Student: The target is nitrite reductase (NO-forming) from Verrucomicrobiaceae.

Target sequence: MKKLVTHLLAAACVLPLSSLVHADDSASISRGQAVYMQVCFACHQPTGMGLPPMFPALASSDWVNAKKPDRIIRMVLHGFTGPITINGKPFTSPAPLMPAQGNALNDAQIADVLTYVRNSFGNKADAVTPDQVKAIREAEKARTAMWTEAEITKIPTE

Starting minibinder: MKFEELTLEELKELFEKDPKAYAEYMIAFNKEKLRKIKNGESPYNYTEEHIENIEIVKELYKAYAKKHELQ

The two are predicted to dock like this:
Amino acid sequence: MKKLVTHLLAAACVLPLSSLVHADDSASISRGQAVYMQVCFACHQPTGMGLPPMFPALASSDWVNAKKPDRIIRMVLHGFTGPITINGKPFTSPAPLMPAQGNALNDAQIADVLTYVRNSFGNKADAVTPDQVKAIREAEKARTAMWTEAEITKIPTE
Amino acid sequence: MKFEELTLEELKELFEKDPKAYAEYMIAFNKEKLRKIKNGESPYNYTEEHIENIEIVKELYKAYAKKHELQ
């Protein structure tokens, strides 16, 4: 009596290309959310909508969604002070400043939190890498002052 | 008195549905952050400027909580 060999054909696990493309971004986003919850959300809120008039929104921000993340990396590293124009609208906060995070956060943590912000709150932009943060930290290592809008808009967005 | 951190999803819901309770959570959260910094328990290297900012944000949430208590 021949045993009927029933092979459960293991379906070939062909991961969709979109899943493979997003694998590193998903891990970075998850680590970045943890950093956001410790450092950023008290001002920018769980929704990324900020707390007007004190703290600006990150949601749908032209600063966050810029092609190059170079401006927001600088803002995180050395802080930002003074009025800012977001999506063509002026924002002037009575709060004293966005403090520098460069001494509190390493390059990977800054890359991860900016990747989270650039892919949360309705934003969609390229991930930030630790190497991008490292390069800008080195380029700005002599800087001691916070950024102002007049200075930081000299940095390219493209 | 032990502070328990809410998840991001719980915070989003609390912020939307109960602004006063959210503000009270944020007061407690910032108090706990300051305690961790003072006791060397923070994983981050906060400056005096950060500490001052955390105090300011805590006071803003006290005002926010009082605003929603009166509504």

All structures and effects on binding discussed here are computed predictions, not laboratory measurements.

Is the L8M, Y46F, H50Y mutant a poorer binder than the starting design?

Tutor: No, it is predicted to bind far better. Binder Met8 keeps leucine's contacts and adds target Tyr36. Phe46 settles against target Val39 and Ala104, where tyrosine made little contact. Tyr50 trades histidine's hydrogen bonds to target Ala100 and Gln101 for packing on Val39 and a bond to its backbone. Better burial of Val39 may help, though no substitution can be credited alone. This mutant becomes the reference, the best design so far, on which new mutants build.

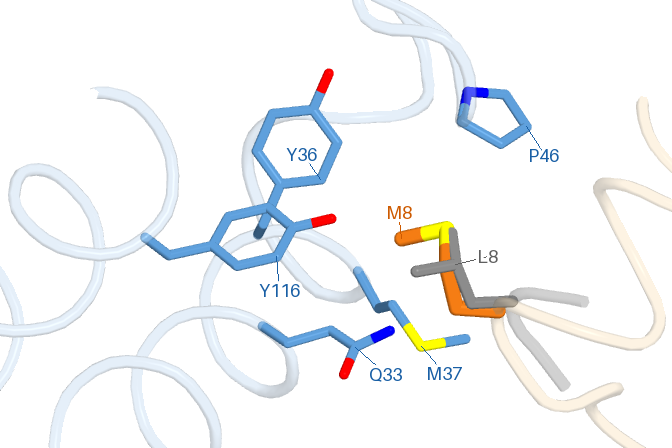
L8M, with the old side chain gray, the new one orange, and target residues including Tyr36, Met37 and Pro46 blue. In every panel, a dashed line is a polar contact in that particular model; a bond that most other predictions lack is treated as absent in the text.

Student: How is binding affected by M26V with E49M?

Tutor: Very negatively, in the prediction. In the reference, binder Met26 lies against target Phe41, and Glu49 against target Leu97 and Met146. The mutant cannot be placed reliably, so there are no new contacts to show which change is responsible. The reference stays.

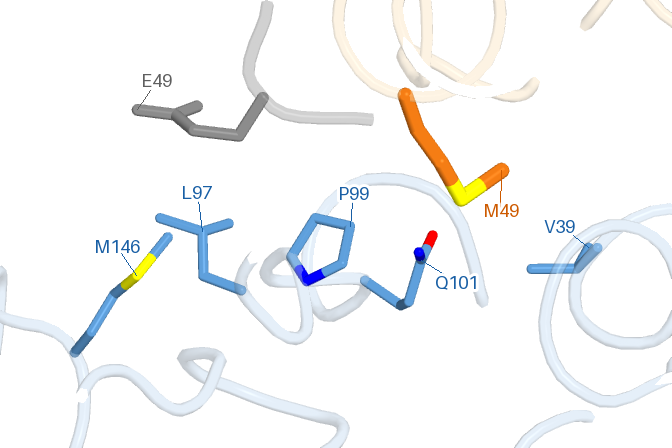
E49M laid onto the reference pose, near target Leu97, Pro99 and Met146.

Student: With E5K, T7S and K12E, would the binder hold on more firmly?

Tutor: No, it is expected to hold less firmly. Binder Lys5 lacks glutamate's hydrogen bond to target Gln38, and Ser7 makes no lasting contact. Position 12 shifts from target Pro46 to Thr47, which binder Phe15 no longer reaches. Any of these losses might contribute, and nothing is kept.

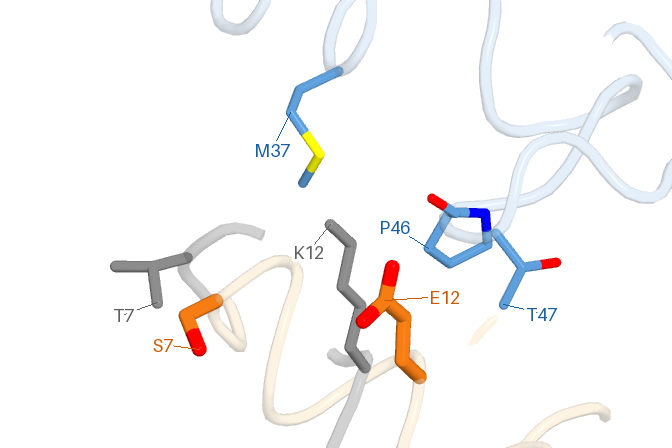
K12E and T7S beside target Met37, Pro46 and Thr47.

Student: Do E5L, M8K and Y61F compromise binding relative to the reference?

Tutor: No, predicted binding roughly matches it. Yet binder Lys8 retains only target Pro46 from methionine's patch, while Leu5 and Phe61 give up hydrogen bonds to target Gln38 and Gln45. The contacts don't explain why this costs so little. The reference is unchanged.

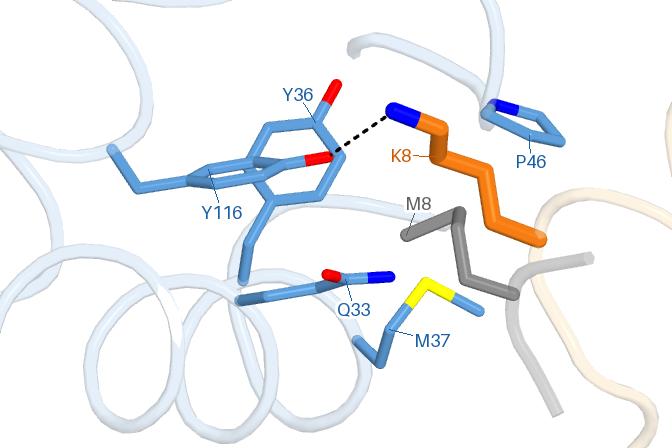
M8K among target Gln33, Tyr36, Met37 and Pro46.

Student: Is the Y22F, Y44R, N53Q mutant expected to keep, gain or lose binding?

Tutor: It is expected to keep it. Binder Phe22 still rests on target Pro46 but has no hydroxyl to bond with Gln45. Arg44 forms hydrogen bonds to target Gln38 and the Ala104 backbone, where tyrosine packed, and Gln53 preserves the bond to target Leu97. Gains and losses may cancel, and the mutant is not adopted.

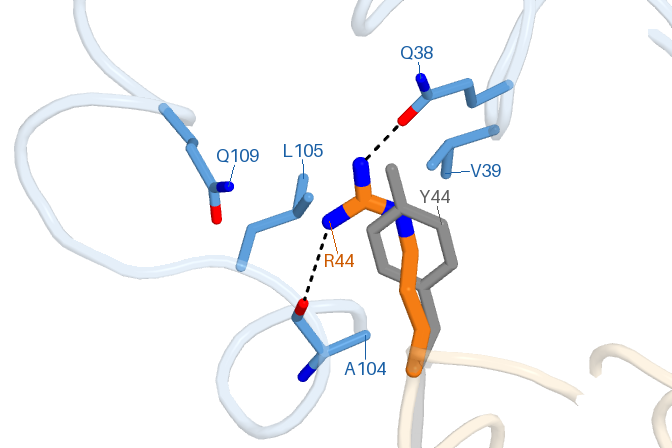
Y44R beside target Gln38, Val39, Ala104 and Leu105.

Student: Do M26W and F46W weaken binding?

Tutor: Yes, predicted binding falls sharply, and no dependable complex emerges. The reference fits Met26 against target Phe41, and Phe46 against target Val39 and Ala104. Tryptophan may be too bulky for one or both places. Neither substitution is kept.

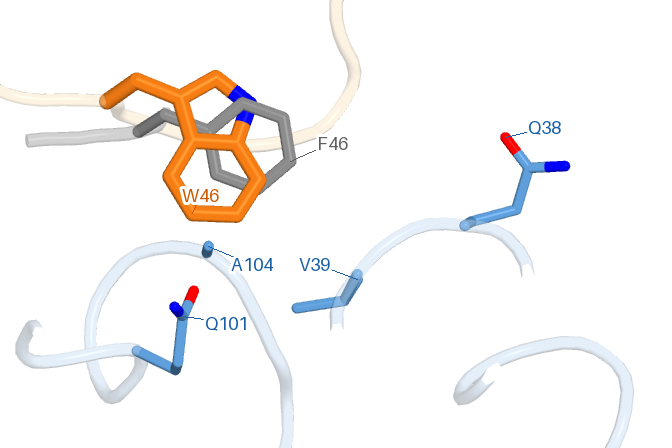
F46W superimposed on the reference pose, near target Val39 and Ala104.

Student: Is the M8P, M26I, K33F mutant a poorer binder than the reference?

Tutor: Yes, far poorer by prediction, so it is dropped. Binder Pro8 holds only target Met37 from methionine's patch, and proline may also disturb the first helix. Phe33 cannot make lysine's hydrogen bond to the target Gln38 backbone. Ile26 still meets target Phe41, but the binder's contacts with target Leu97 disappear.

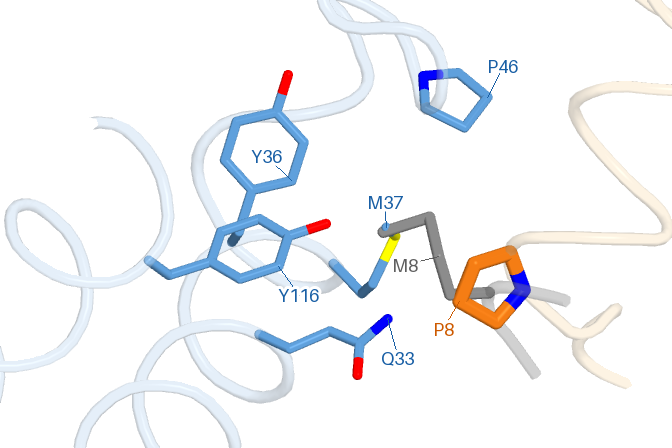
M8P with target Gln33, Tyr36, Met37 and Pro46.

Student: How do K33L, N53E and V57A affect binding?

Tutor: Hardly at all, as modelled. Binder positions 33 and 53 lose their hydrogen bonds to the target backbone, and the small Ala57 leaves target Ala42 and Cys43 while keeping Phe55. New packing may compensate, including binder Ile56 on target Met54 and binder Leu60 on target Leu51. The reference stands.

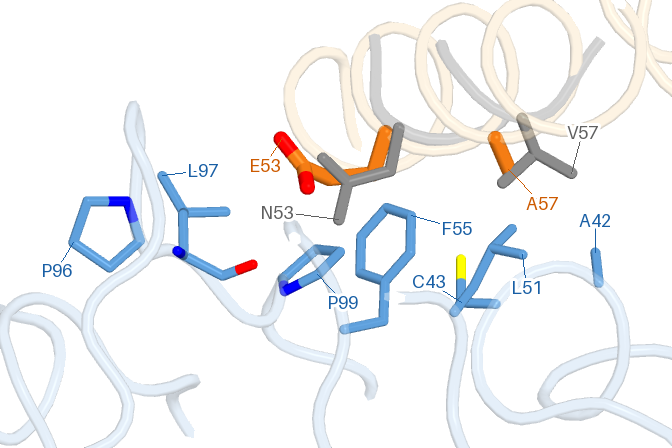
N53E and V57A near target Ala42, Cys43, Phe55 and Leu97.

Student: Would Y44E, F46K and Y61R give a firmer hold?

Tutor: No, the predicted hold is much weaker, with no trustworthy bound arrangement. Binder Tyr44 and Phe46 cover target Val39 and Ala104 in the reference, and Tyr61 lies on target Leu51. Charged replacements plausibly suit these nonpolar surfaces poorly, although arginine at 44 is tolerated in an earlier mutant. None carries forward.

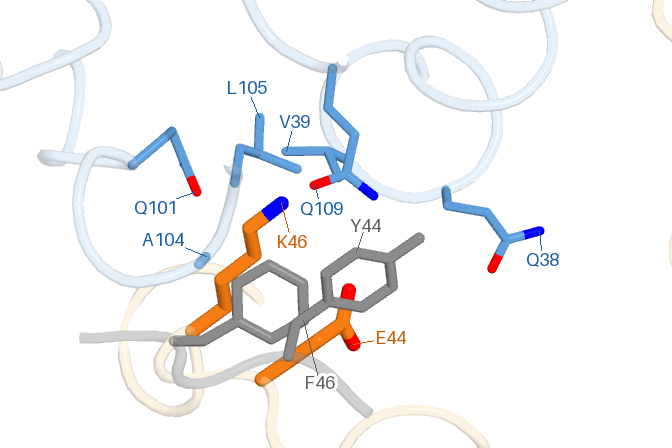
F46K and Y44E laid onto the reference pose, beside target Val39, Ala104 and Leu105.

Student: Do Y44V, T47S and Y61F compromise binding?

Tutor: No, they are a predicted improvement, and this mutant becomes the reference. Binder Val44 retains only target Ala104 from tyrosine's broader footprint, and Ser47, like threonine, just grazes target Pro99 and Ala100. Phe61 stays on target Leu51 and packs against Gln45 instead of bonding to it. Contacts are mostly lost, so they don't account for the gain.

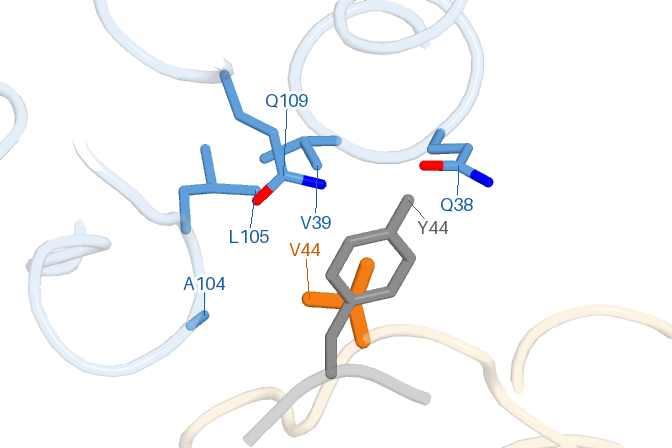
Y44V near target Gln38, Val39, Ala104 and Leu105.

Student: Should I expect Y22K, E49A and E52D to keep, gain or lose binding?

Tutor: Expect a large loss, with the binder's placement left uncertain. In the reference, Tyr22 bonds to target Gln45 and covers Pro46, Glu49 lies along target Leu97 and Pro99, and Glu52 is peripheral. Since phenylalanine at 22 is tolerated earlier, losing the ring may matter, as may shortening residue 49. The mutant is discarded.

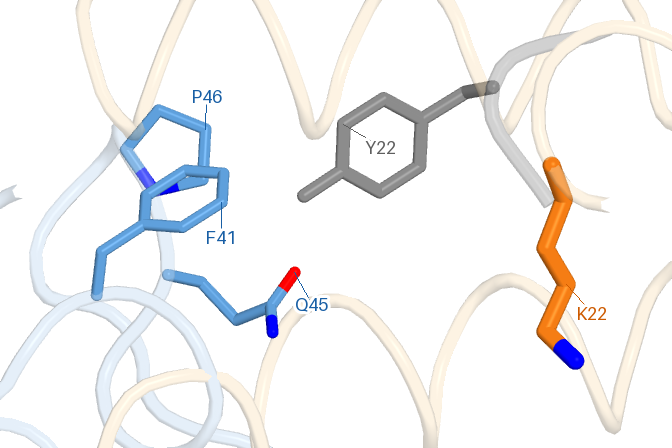
Y22K overlaid on the reference pose, with target Phe41, Gln45 and Pro46.

Student: Does combining M8I, Y22L and F61L weaken binding?

Tutor: Yes, it is predicted to. Binder Leu22 only brushes target Pro46, and neither it nor Leu61 engages target Gln45 as the rings do. Ile8 gains target Phe41 but loses Tyr36 and Pro46. Thinner coverage of target Gln45 and Pro46 is a plausible cause, and the reference remains.

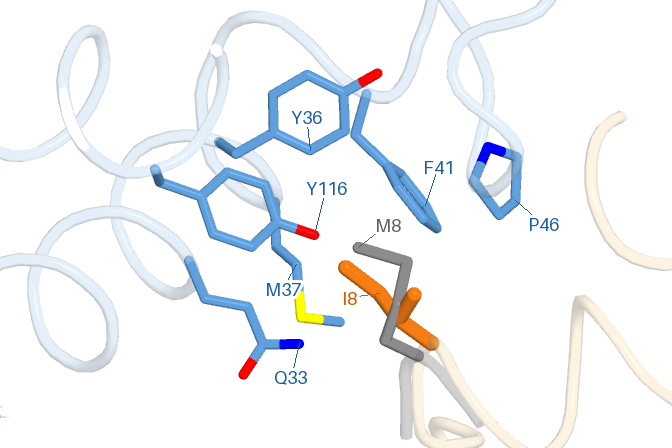
M8I among target Gln33, Tyr36, Met37, Phe41 and Pro46.

Student: Is the F46L, Y50H, F61H mutant a poorer binder?

Tutor: Yes, computed binding is far poorer. Binder Leu46 scarcely reaches target Val39, which phenylalanine covers. His50 keeps tyrosine's contacts and adds a hydrogen bond to target Gln101, while His61 bonds to target Gln45. Those bonds may not repay the lost packing or the cost of burying more polar rings. Nothing is retained.

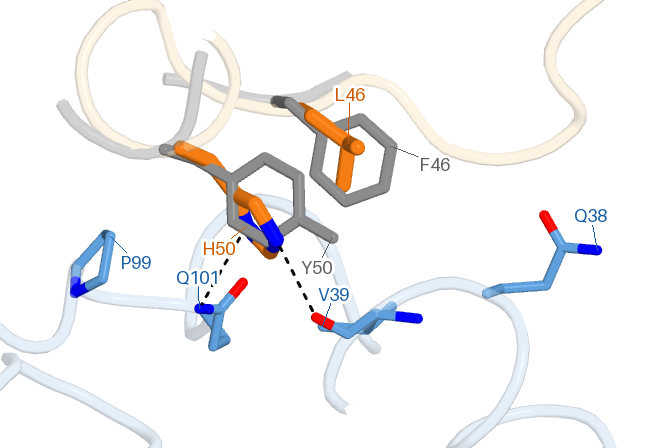
Y50H and F46L beside target Gln38, Val39, Pro99 and Gln101.

Student: How is binding affected by L11A and K20L?

Tutor: Positively, in the prediction, and both enter the reference. Binder Ala11 gives up target Met37 but keeps Phe41 and Pro46, and binder Met8 now reaches target Phe41 too. The smaller residue may make room for methionine. Position 20 has no persistent target contact before or after, though an indirect effect is possible.

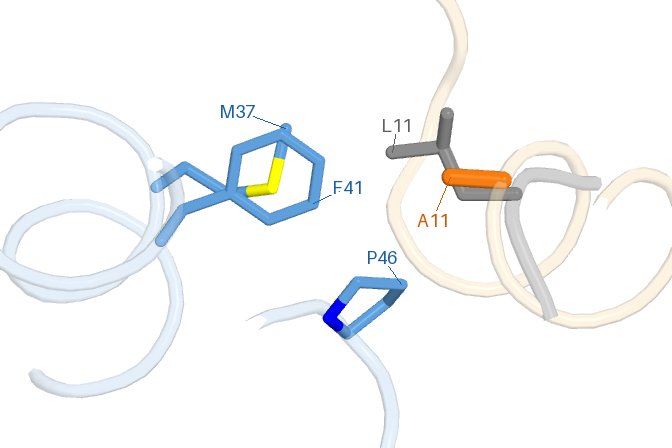
L11A next to target Met37, Phe41 and Pro46.

Student: Would the binder hold more firmly with T7S and N53I?

Tutor: No, the expected hold is about the same. Binder Ile53 stays on target Phe55 and exchanges asparagine's bond to the target Leu97 backbone for packing on Pro99, perhaps an even trade. Ser7 merely skims target Met37. The reference stays.

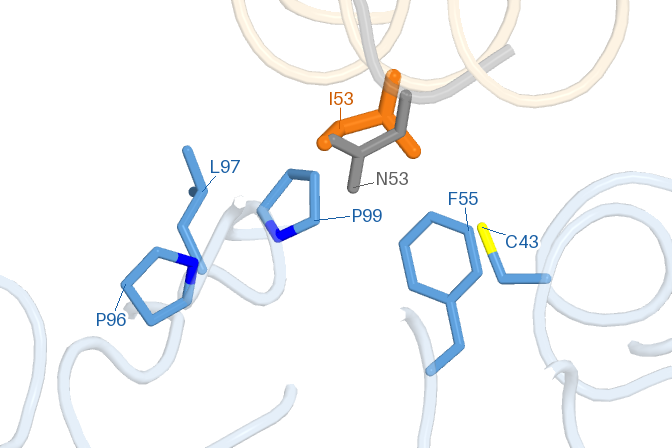
N53I near target Phe55, Leu97 and Pro99.

Student: Does N53I compromise binding when joined by I27V and K67E?

Tutor: No, modelled binding is again level with the reference, which is retained. Binder Ile53 makes the same exchange, and positions 27 and 67 have no regular target contact in either form. This suggests that the hydrogen bond from Asn53 is dispensable.

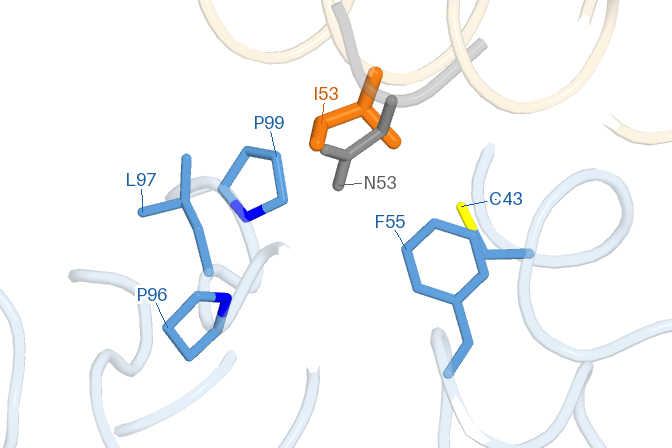
N53I with target Cys43, Phe55, Leu97 and Pro99.

Student: Is the F46I, I56V mutant likely to keep, gain or lose binding?

Tutor: It is predicted to lose a great deal. Binder Ile46 comes away from target Val39, whereas Val56 keeps target Phe55 and adds Met54. That points toward position 46, in line with the leucine mutant there, although the substitutions aren't separated. Both are dropped.

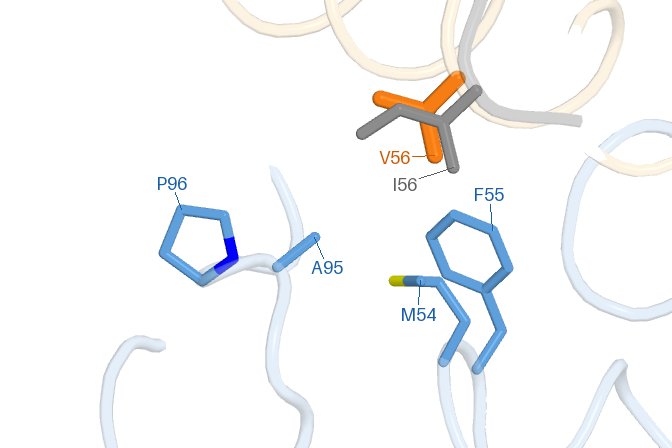
I56V beside target Met54 and Phe55.

Student: Do M8L, K33Y and L60Y weaken binding?

Tutor: Yes, greatly, according to the prediction. Binder Leu8 touches the same residues as methionine, and Tyr33 preserves the bond to the target Gln38 backbone. Position 60 moves from target Met54 to Leu51. The larger rings might fit awkwardly, but these modest changes don't explain so large a loss. The reference holds.

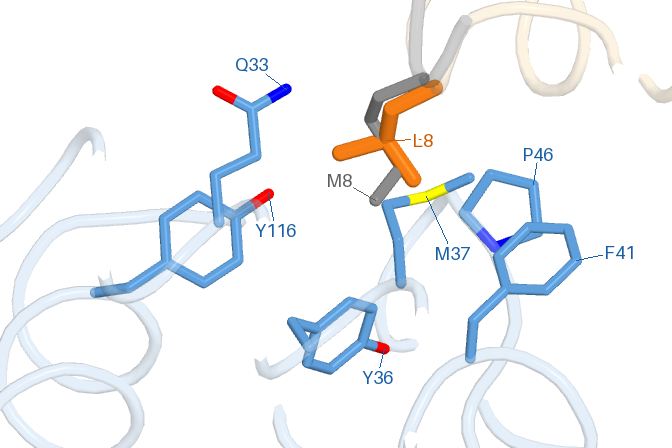
M8L among target Tyr36, Met37, Phe41 and Pro46.

Student: Is the F15E, A28G mutant a poorer binder than the reference?

Tutor: No, it is predicted to be about equivalent, and is not adopted. Binder Glu15 makes only glancing contact where phenylalanine rests on target Thr47, suggesting that this packing contributes little. Neither alanine nor glycine at 28 consistently meets the target.

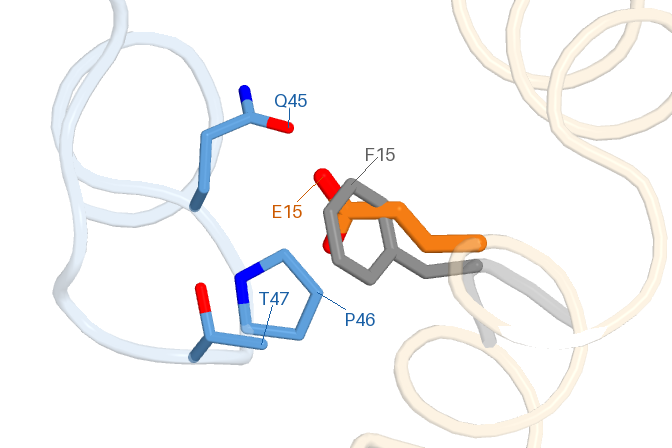
F15E near target Gln45, Pro46 and Thr47.

Student: Which design is best overall?

Tutor: The one carrying L8M, L11A, K20L, Y44V, Y46F, T47S, H50Y and Y61F. It is predicted to bind far better than the starting design, with a confidently modelled interface.

Final sequence: MKFEELTMEEAKELFEKDPLAYAEYMIAFNKEKLRKIKNGESPVNFSEEYIENIEIVKELFKAYAKKHELQ

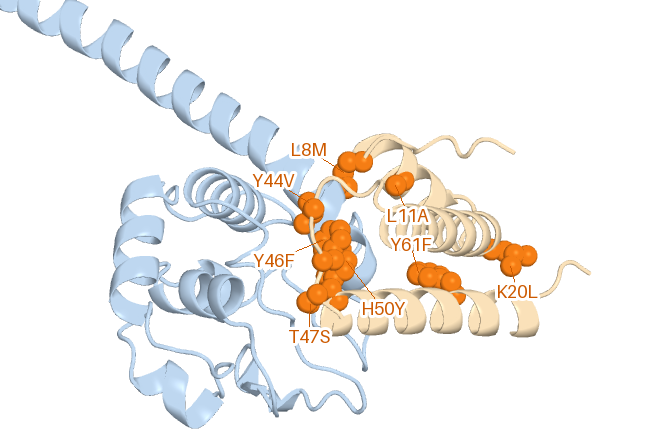
The final complex, with the target pale blue, the binder pale orange, and side chains that differ from the start as orange spheres.

Student: What does this target want from a binder?

Tutor: The predictions favor well-fitted nonpolar packing over additional hydrogen bonds, though grouped substitutions make each position's role an inference. Around target Val39 and Pro99, they favor binder Phe46 and Tyr50, with Val44 on neighbouring target Ala104. Around target Phe41 and Pro46, they favor binder Met26 and Phe29, with flexible Met8 beside a small Ala11. Aromatic rings at binder 22 and 61 cover target Gln45 and seem not to need hydroxyls. Aliphatic residues at binder 56, 57 and 60 line target Met54 and Phe55, while binder 15 and 53 accept quite different side chains.

The predictions argue against replacing binder Phe46 or Met26, since every mutant that does so fares far worse, even with another hydrophobic residue. Mutants that remove the ring at 22, replace Glu49, put proline at 8 or put aromatics at 33 also lose predicted binding, so those changes are best avoided too.